The binder covered a largely helical surface of a TetR/AcrR family transcriptional regulator from Enterobacterales, where hydrophobic side chains and glycines lay between charged edges. All structures and outcomes reported here were computed with a structural model and, though plausible, were not verified by measurement.

Target sequence: MSNPQDDEVREKTKERRKQVLDAAANCFRKEGFHGCSIAKISKAAGMSPGHIYYHFANKEAIVEALVAQQEHTLLELVNDIAAAPPDEALVDSLTRQTERMIEHHTSLDFVGLWLEIVAEAARNPSVAKLLQLSHKNIAAQFDEQLIKRSNTSNAEEFRKLSGKMDIIALIFSGLSQHVVTRANEDKIDYKRLSETINGVIKHLFKT

Starting binder, a 76-residue minibinder with two helices: MSRRNERRAERLLKKAIKIAEKLERRIRRRRDRDDDDDDDDRDDDDRDDDDDYDARYARALALRLASLLEQVARLQ

A model of the two together, with the target as the first chain:
């Protein structure tokens, strides 16, 4: 039903929307949330303020889209766990992803942006709600995979399993913060850190 | 050379595991409170302070856990 002209316009609109998001992310990293006006984002994106407003009503809508990008990245991880061979233990499916998660959560591009969003959430209830809803959605989709991959129907055992996923999420959140605050800036061997983290994950799954 | 680092790595890893277990208990405790709903027995002042302390304490534990895991990785 759609004609090629409509498809081309939709693709250009997606490209322009991404262009705004990339400019906003860079601006937030450099200037912080409050130092970054629509006018600055407009100039950085090479687009008029009217074109920015076509895609996003305000800065909070831009933050919502950036949160959705991070959410999408984590949901791809959920999908990769769901696609694991059916005879693979859940803990092995999870621990195969650890190096990828370290790399993501320690990249300066991610850390710089995410810490700005988290700091704004501490004093901006609208941003806090965006992060809370995103966290709940990610957790719900992990829980759905836990149900599918688990052989237990015991509600207590399932709650213990879900709690372990929360601990894993906290490890990577703490790693993002640690990268910025640590005194030693020497690069860490991601493989060795992954092995160490996986040791803790495997321990948690035995209890 | 390697034996001293190996023993230190073991001690740090045991610490990290204890912190992870502490985090697990705190997360479970928060979930139990949320499920119980409408606990009228508690003093509001105590609960508000306890909830704020729990969130800051859990974040502090997560940061210490990340630091310990990094230290173990560097010794290996």
């Amino acid at each position: 039903m759609s004609n090629p002209q409509d498809d081309e316009v939709r693709e250009k609109t997606k490209e322009r929307r991404k262009q705004v998001l990339d400019a906003a992310a860079n601006c937030f990293r450099k200037e912080g949330f409050h130092g970054c006006s629509i006018a600055k984002i407009s100039k950085a994106a090479g687009m008029s303020p009217g074109h920015i407003y076509y895609h996003f009503a305000n800065k909070e809508a831009i933050v919502e889209a950036l949160v959705a990008q991070q959410e999408h990245t984590l949901l791809e991880l959920v999908n990769d766990i769901a696609a694991a061979p059916p005879d693979e233990a859940l803990v092995d499916s999870l621990t195969r992803q650890t190096e990828r998660m370290i790399e993501h959560h320690t990249s300066l591009d991610f850390v710089g942006l995410w810490l700005e969003i988290v700091a704004e959430a501490a004093r901006n209830p609208s941003v806090a709600k965006l992060l809370q809803l995103s966290h709940k959605n990610i957790a719900a989709q992990f829980d759905e995979q836990l149900i599918k991959r688990s052989n237990t129907s015991n509600a207590e055992e399932f709650r213990k399993l879900s709690g372990k996923m929360d601990i894993i999420a906290l490890i990577f959140s703490g790693l993002s913060q640690h990268v910025v605050t640590r005194a030693n800036e020497d690069k860490i061997d991601y493989k060795r850190l992954s092995e160490t983290i996986n040791g803790v994950i495997k321990h948690l799954f035995k209890t | 050379m390697s034996r001293r680092n190996e023993r230190r790595a073991e001690r740090l890893l045991k610490k990290a595991i204890k912190i992870a277990e502490k985090l697990e208990r705190r997360i479970r405790r928060r979930r139990d409170r949320d499920d119980d709903d409408d606990d009228d027995d508690r003093d509001d002042d105590d609960r508000d302070d306890d909830d704020d302390y729990d969130a800051r304490y859990a974040r502090a534990l997560a940061l210490r856990l990340a630091s310990l895991l990094e230290q173990v990785a560097r010794l290996q």

Residues numbered up to 76 belong to the binder, and those above 100 to the target. Each mutant was compared with the parent sequence, the best design up to that point, and its substitutions were carried forward only where stated.

The first mutant combined L13->M, I17->H and L69->W. L13 had grazed T196 and V200, I17 had rested on H203, and L69 on T196. The modelled interaction got weaker. No reliable binding pose emerged, possibly because tryptophan crowded the interface or histidine made position 17 too polar.

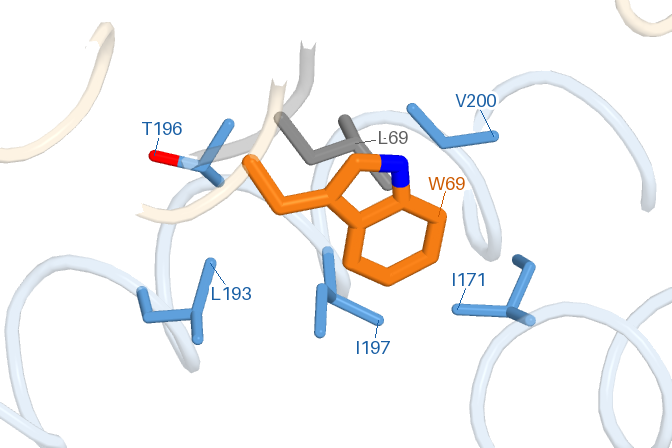
L69->W overlaid on the parent's pose near I171, T196 and V200, with the old side chain gray, the new one orange and target residues blue. Dashes in these pictures mark polar contacts in a single prediction; the text goes by what most predictions agree on, which may be fewer bonds.

I19->T, I27->E and R28->V came next. I19 had lacked a steady partner, I27 had lain against D166 and I167, and R28 had brushed K160. This mutant was expected to be a weaker binder. Its placement was uncertain, but a glutamate beside the acidic D166 may have been repelled.

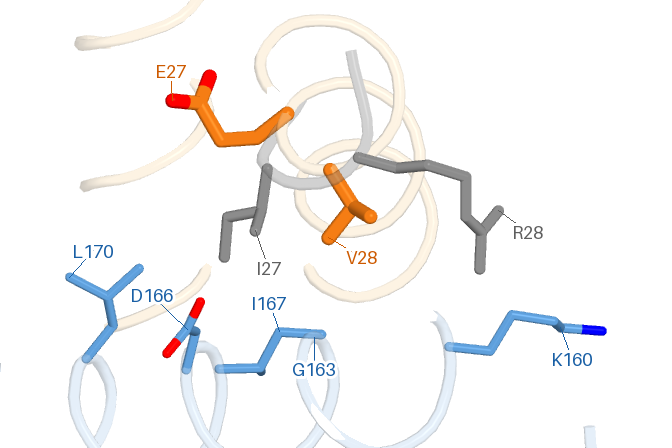
I27->E and R28->V overlaid on the parent's pose near K160, D166 and I167.

A20->F, L63->S and R74->E altered an alanine skimming I167, V200 and L204, a leucine against Q177 and H178, and an arginine near R182 that touched I188 and hydrogen-bonded to the D186 backbone. Predicted binding weakened, and no dependable complex formed. Phenylalanine may not have fitted the alanine's space, while serine offered less packing surface than leucine.

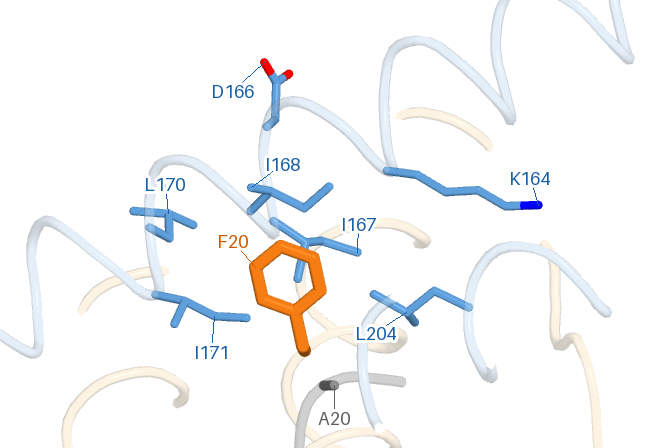
A20->F overlaid on the parent's pose near I167, I171 and L204.

In I17->F, E24->L and D52->A, the isoleucine had touched H203, the glutamate I167, and the aspartate nothing consistently. The modelled interaction got much stronger, and this mutant became the parent sequence. F17 spread across G199, V200 and H203, L24 covered G163, K164 and I167, and L69 gained I197 and V200. Glycines leave hollows on a helix, which the new hydrophobic side chains probably filled, although their contributions were not separated.

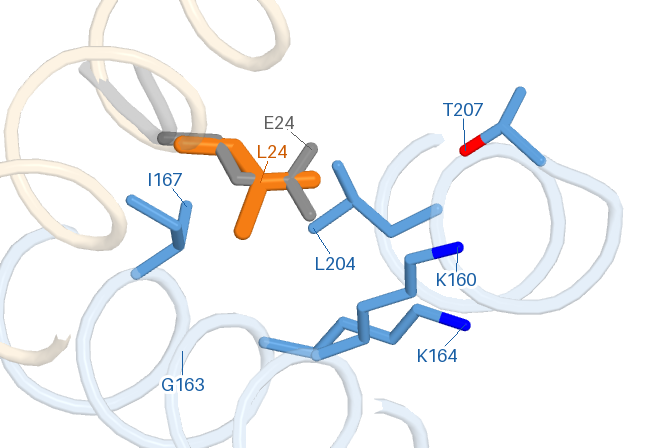
E24->L beside G163, K164 and I167.

L24->H, I27->S and Y53->I replaced both aliphatic residues on the stretch from G163 to I167, plus a tyrosine with no regular target contact. A much weaker binder was expected. The model could not place it reliably, plausibly because polar side chains covered I167 poorly.

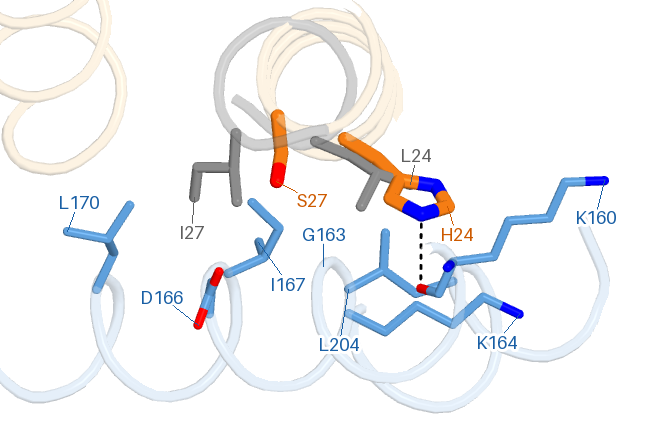
L24->H and I27->S beside G163, D166 and I167.

I27->A, R47->A and A66->T followed. I27 had met D166 and I167, A66 had sat on G174 and L175, and R47 had no lasting partner. The modelled interaction weakened sharply. With no trustworthy pose, the contacts did not explain why.

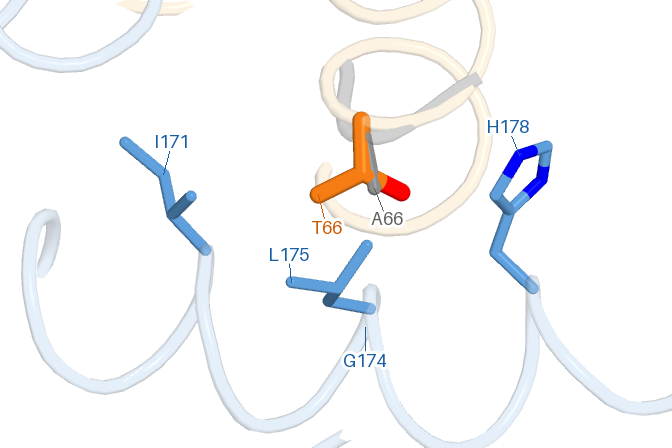
A66->T beside I171, G174, L175 and H178.

L65->P, A66->L and E70->D all fell in the second helix. L65 had touched I171, A66 had touched G174 and L175, and E70 had made a hydrogen bond to H178 and a salt bridge to R182. This mutant was expected to bind far more weakly and had no settled pose. Proline, which lacks a backbone amide hydrogen, may have disrupted the helix.

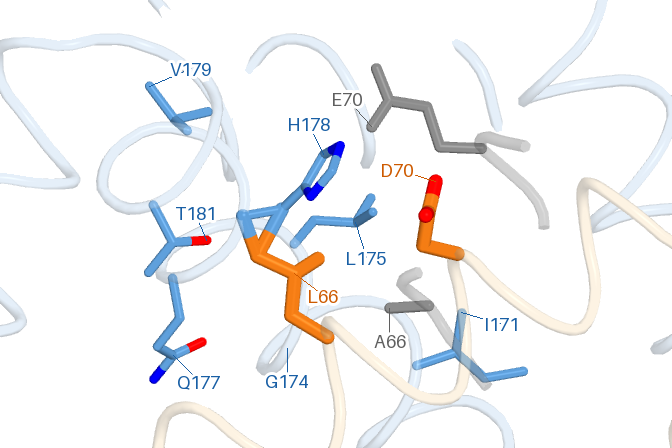
A66->L and E70->D beside G174, L175 and H178.

L13->K, R31->Y and E70->L changed the marginal L13, an arginine bonded to S162 and D166, and the glutamate bonded to H178 and R182. The modelled interaction got much weaker. K13 made no steady contact, Y31 leaned on R159 and hydrogen-bonded to D166, and L70 met L175, H178 and L193. The added packing apparently did not repay the lost salt bridges, including one between D32 and R159.

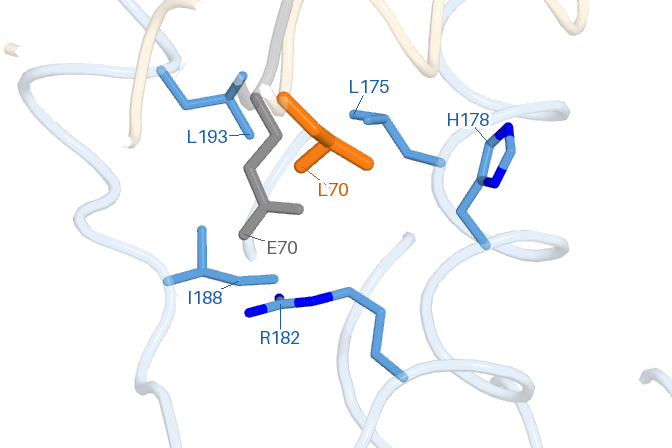
E70->L beside L175, H178, R182 and L193.

L24->F, R31->F and E70->D exchanged the leucine over G163, K164 and I167 and the charged partners of D166 and R182. Predicted binding fell steeply, leaving no credible pose. Phenylalanine could not form a salt bridge at 31 and may have been too bulky at 24, while aspartate may have been too short at 70.

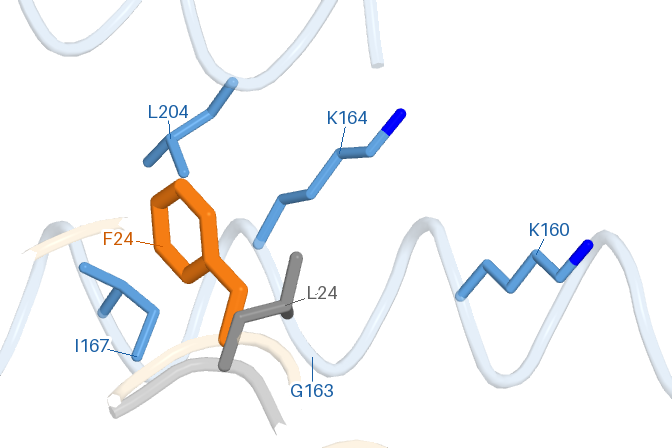
L24->F overlaid on the parent's pose near G163, K164 and I167.

Before E21->D, R28->V and L69->F, E21 had hydrogen-bonded to H203, R28 had touched K160, and L69 had lain on T196, I197 and V200. The mutant was expected to be a stronger binder and became the parent sequence. D21 and V28 kept their predecessors' partners, F69 also reached I171, and A20 settled against L204. Fuller hydrophobic packing may have helped, though no single substitution could be credited.

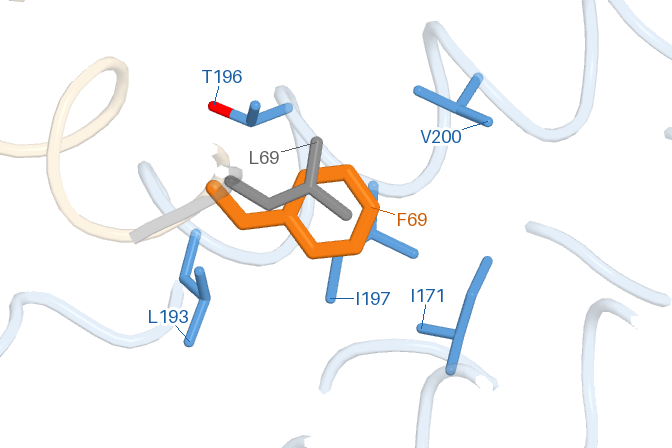
L69->F among I171, T196, I197 and V200.

D32->R, A66->T and F69->L replaced an aspartate paired with R159, an alanine on L175 and H178, and the phenylalanine on I171, T196, I197 and V200. The modelled interaction got stronger, and all three were carried into the parent sequence. R32 formed a salt bridge with E156 despite lying against the like-charged R159. T66 added contact with G174 and a hydrogen bond to the I171 backbone, while L69 retained the phenylalanine's partners. The new polar bonds may explain the gain, although A66->T had earlier appeared in a mutant predicted to be much weaker, suggesting that context mattered.

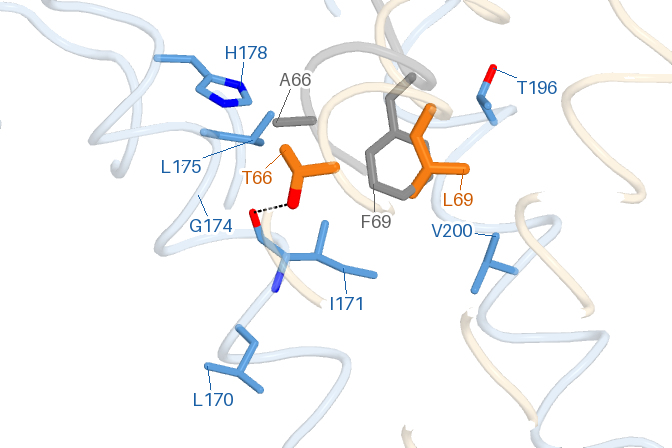
F69->L and A66->T beside I171, G174, L175 and V200.

I27->A, D35->E and D50->E involved the isoleucine on D166 and I167, an aspartate paired with R159, and another without a stable partner. The modelled interaction was essentially unchanged. A27 only grazed the target, and E35 preserved the salt bridge, suggesting that this parent could spare the bulk of I27.

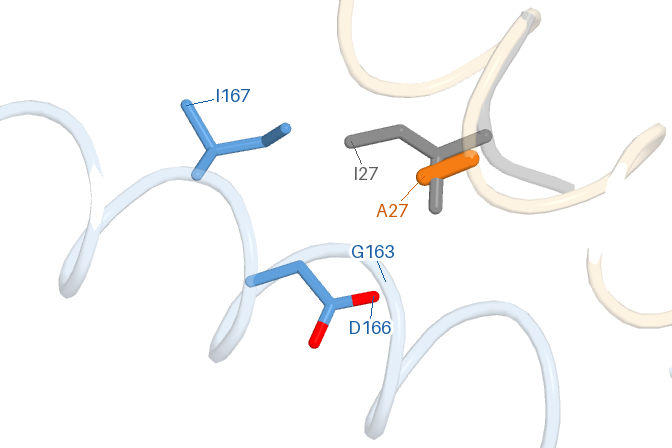
I27->A beside G163, D166 and I167.

F17->A, L69->N and Q76->L changed two hydrophobic residues that shared V200 and a glutamine whose backbone bonded to R192. The result was expected to be a far weaker binder. L76 kept that bond, but A17 reached only H203, and N69 lost I171 and V200. Reduced hydrophobic coverage was the likely cause.

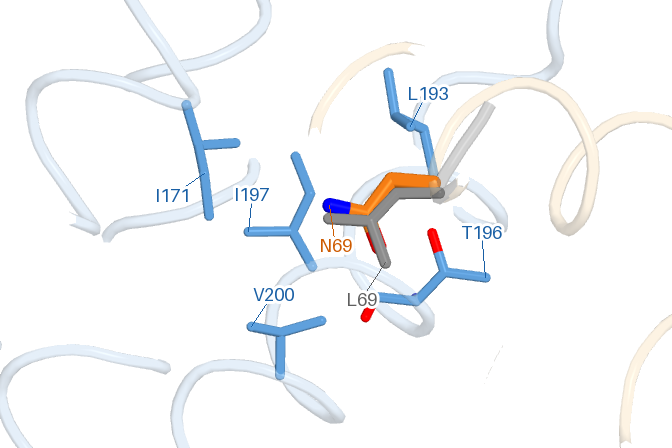
L69->N among I171, T196, I197 and V200.

In L13->E, I27->A and D49->R, the leucine had scarcely reached T196 and V200, the isoleucine had met D166 and I167, and the aspartate had no persistent contact. Predicted binding stayed about level. Neither new charge engaged the target and A27 touched it only lightly, again implying that these positions contributed little here.

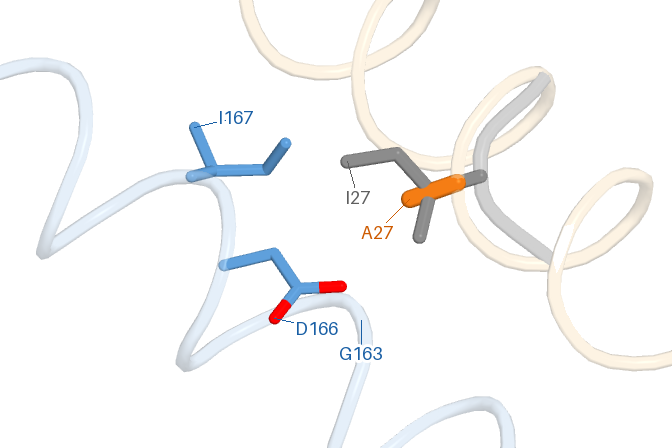
I27->A facing G163, D166 and I167.

D21->S, T66->Y and E70->W replaced residues hydrogen-bonded to H203, the I171 backbone and H178, respectively, with E70 also paired to R182. The modelled interaction became much weaker. S21 kept its hydrogen bond, and both aromatic residues lay on L175 and bonded to H178, but the links to the I171 backbone and the R182 charge were gone. L69 also lost I197 and A73 lost R192, so the large rings may have displaced the helix.

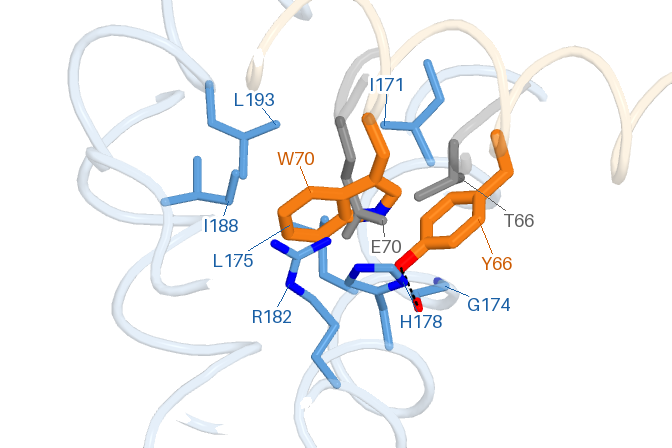
E70->W and T66->Y beside G174, L175, H178 and R182.

R32->V, L65->E and L69->I altered the partner of E156 and the two leucines on I171. A much weaker binder was expected, and its position could not be established. A lost salt bridge and a charge beside I171 were plausible causes.

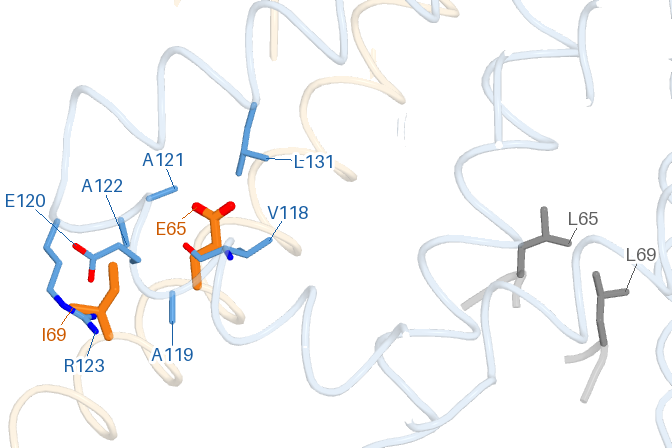
L69->I and L65->E overlaid on the parent's pose, with target residues V118 to R123 and L131.

The best design overall was the mutant that introduced D32->R, A66->T and F69->L. It was expected to be a much stronger binder than the starting design, from which it differed by I17->F, E21->D, E24->L, R28->V, D32->R, D52->A and A66->T.

Final sequence: MSRRNERRAERLLKKAFKIADKLLRRIVRRRRRDDDDDDDDRDDDDRDDDDAYDARYARALALRLTSLLEQVARLQ

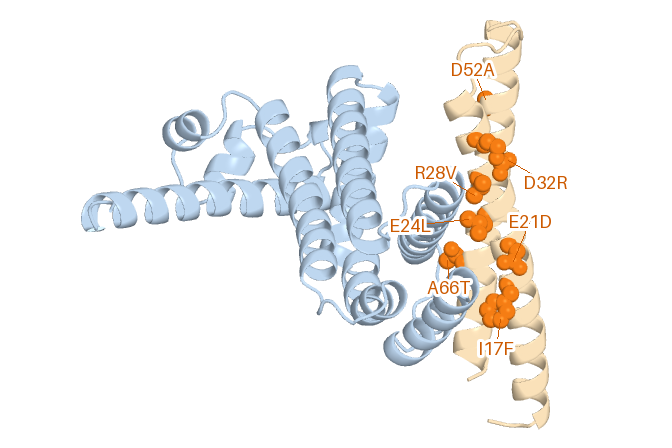
The whole final complex, with the target pale blue, the binder pale orange and side chains that differ from the start as orange spheres.

The predictions favored a hydrophobic center on the binder: phenylalanine at 17 over G199 and V200, leucine at 24 over G163 and I167, leucine at 65 on I171, and leucine or phenylalanine at 69. Small residues suited the close approaches, with alanine at 20 and alanine or threonine at 66. Around the edge, the favored designs paired R31 with D166, E70 with R182, an acidic residue at 35 with R159 and, less certainly, R32 with E156. Position 13, and position 27 when reduced to alanine, tolerated change in the final background. Because substitutions always came in groups, the liabilities remained inferences: polar residues in the hydrophobic center, aromatic bulk at 20, 24 or 66, proline within the second helix, and trading the salt bridges at 31 and 70 for more packing.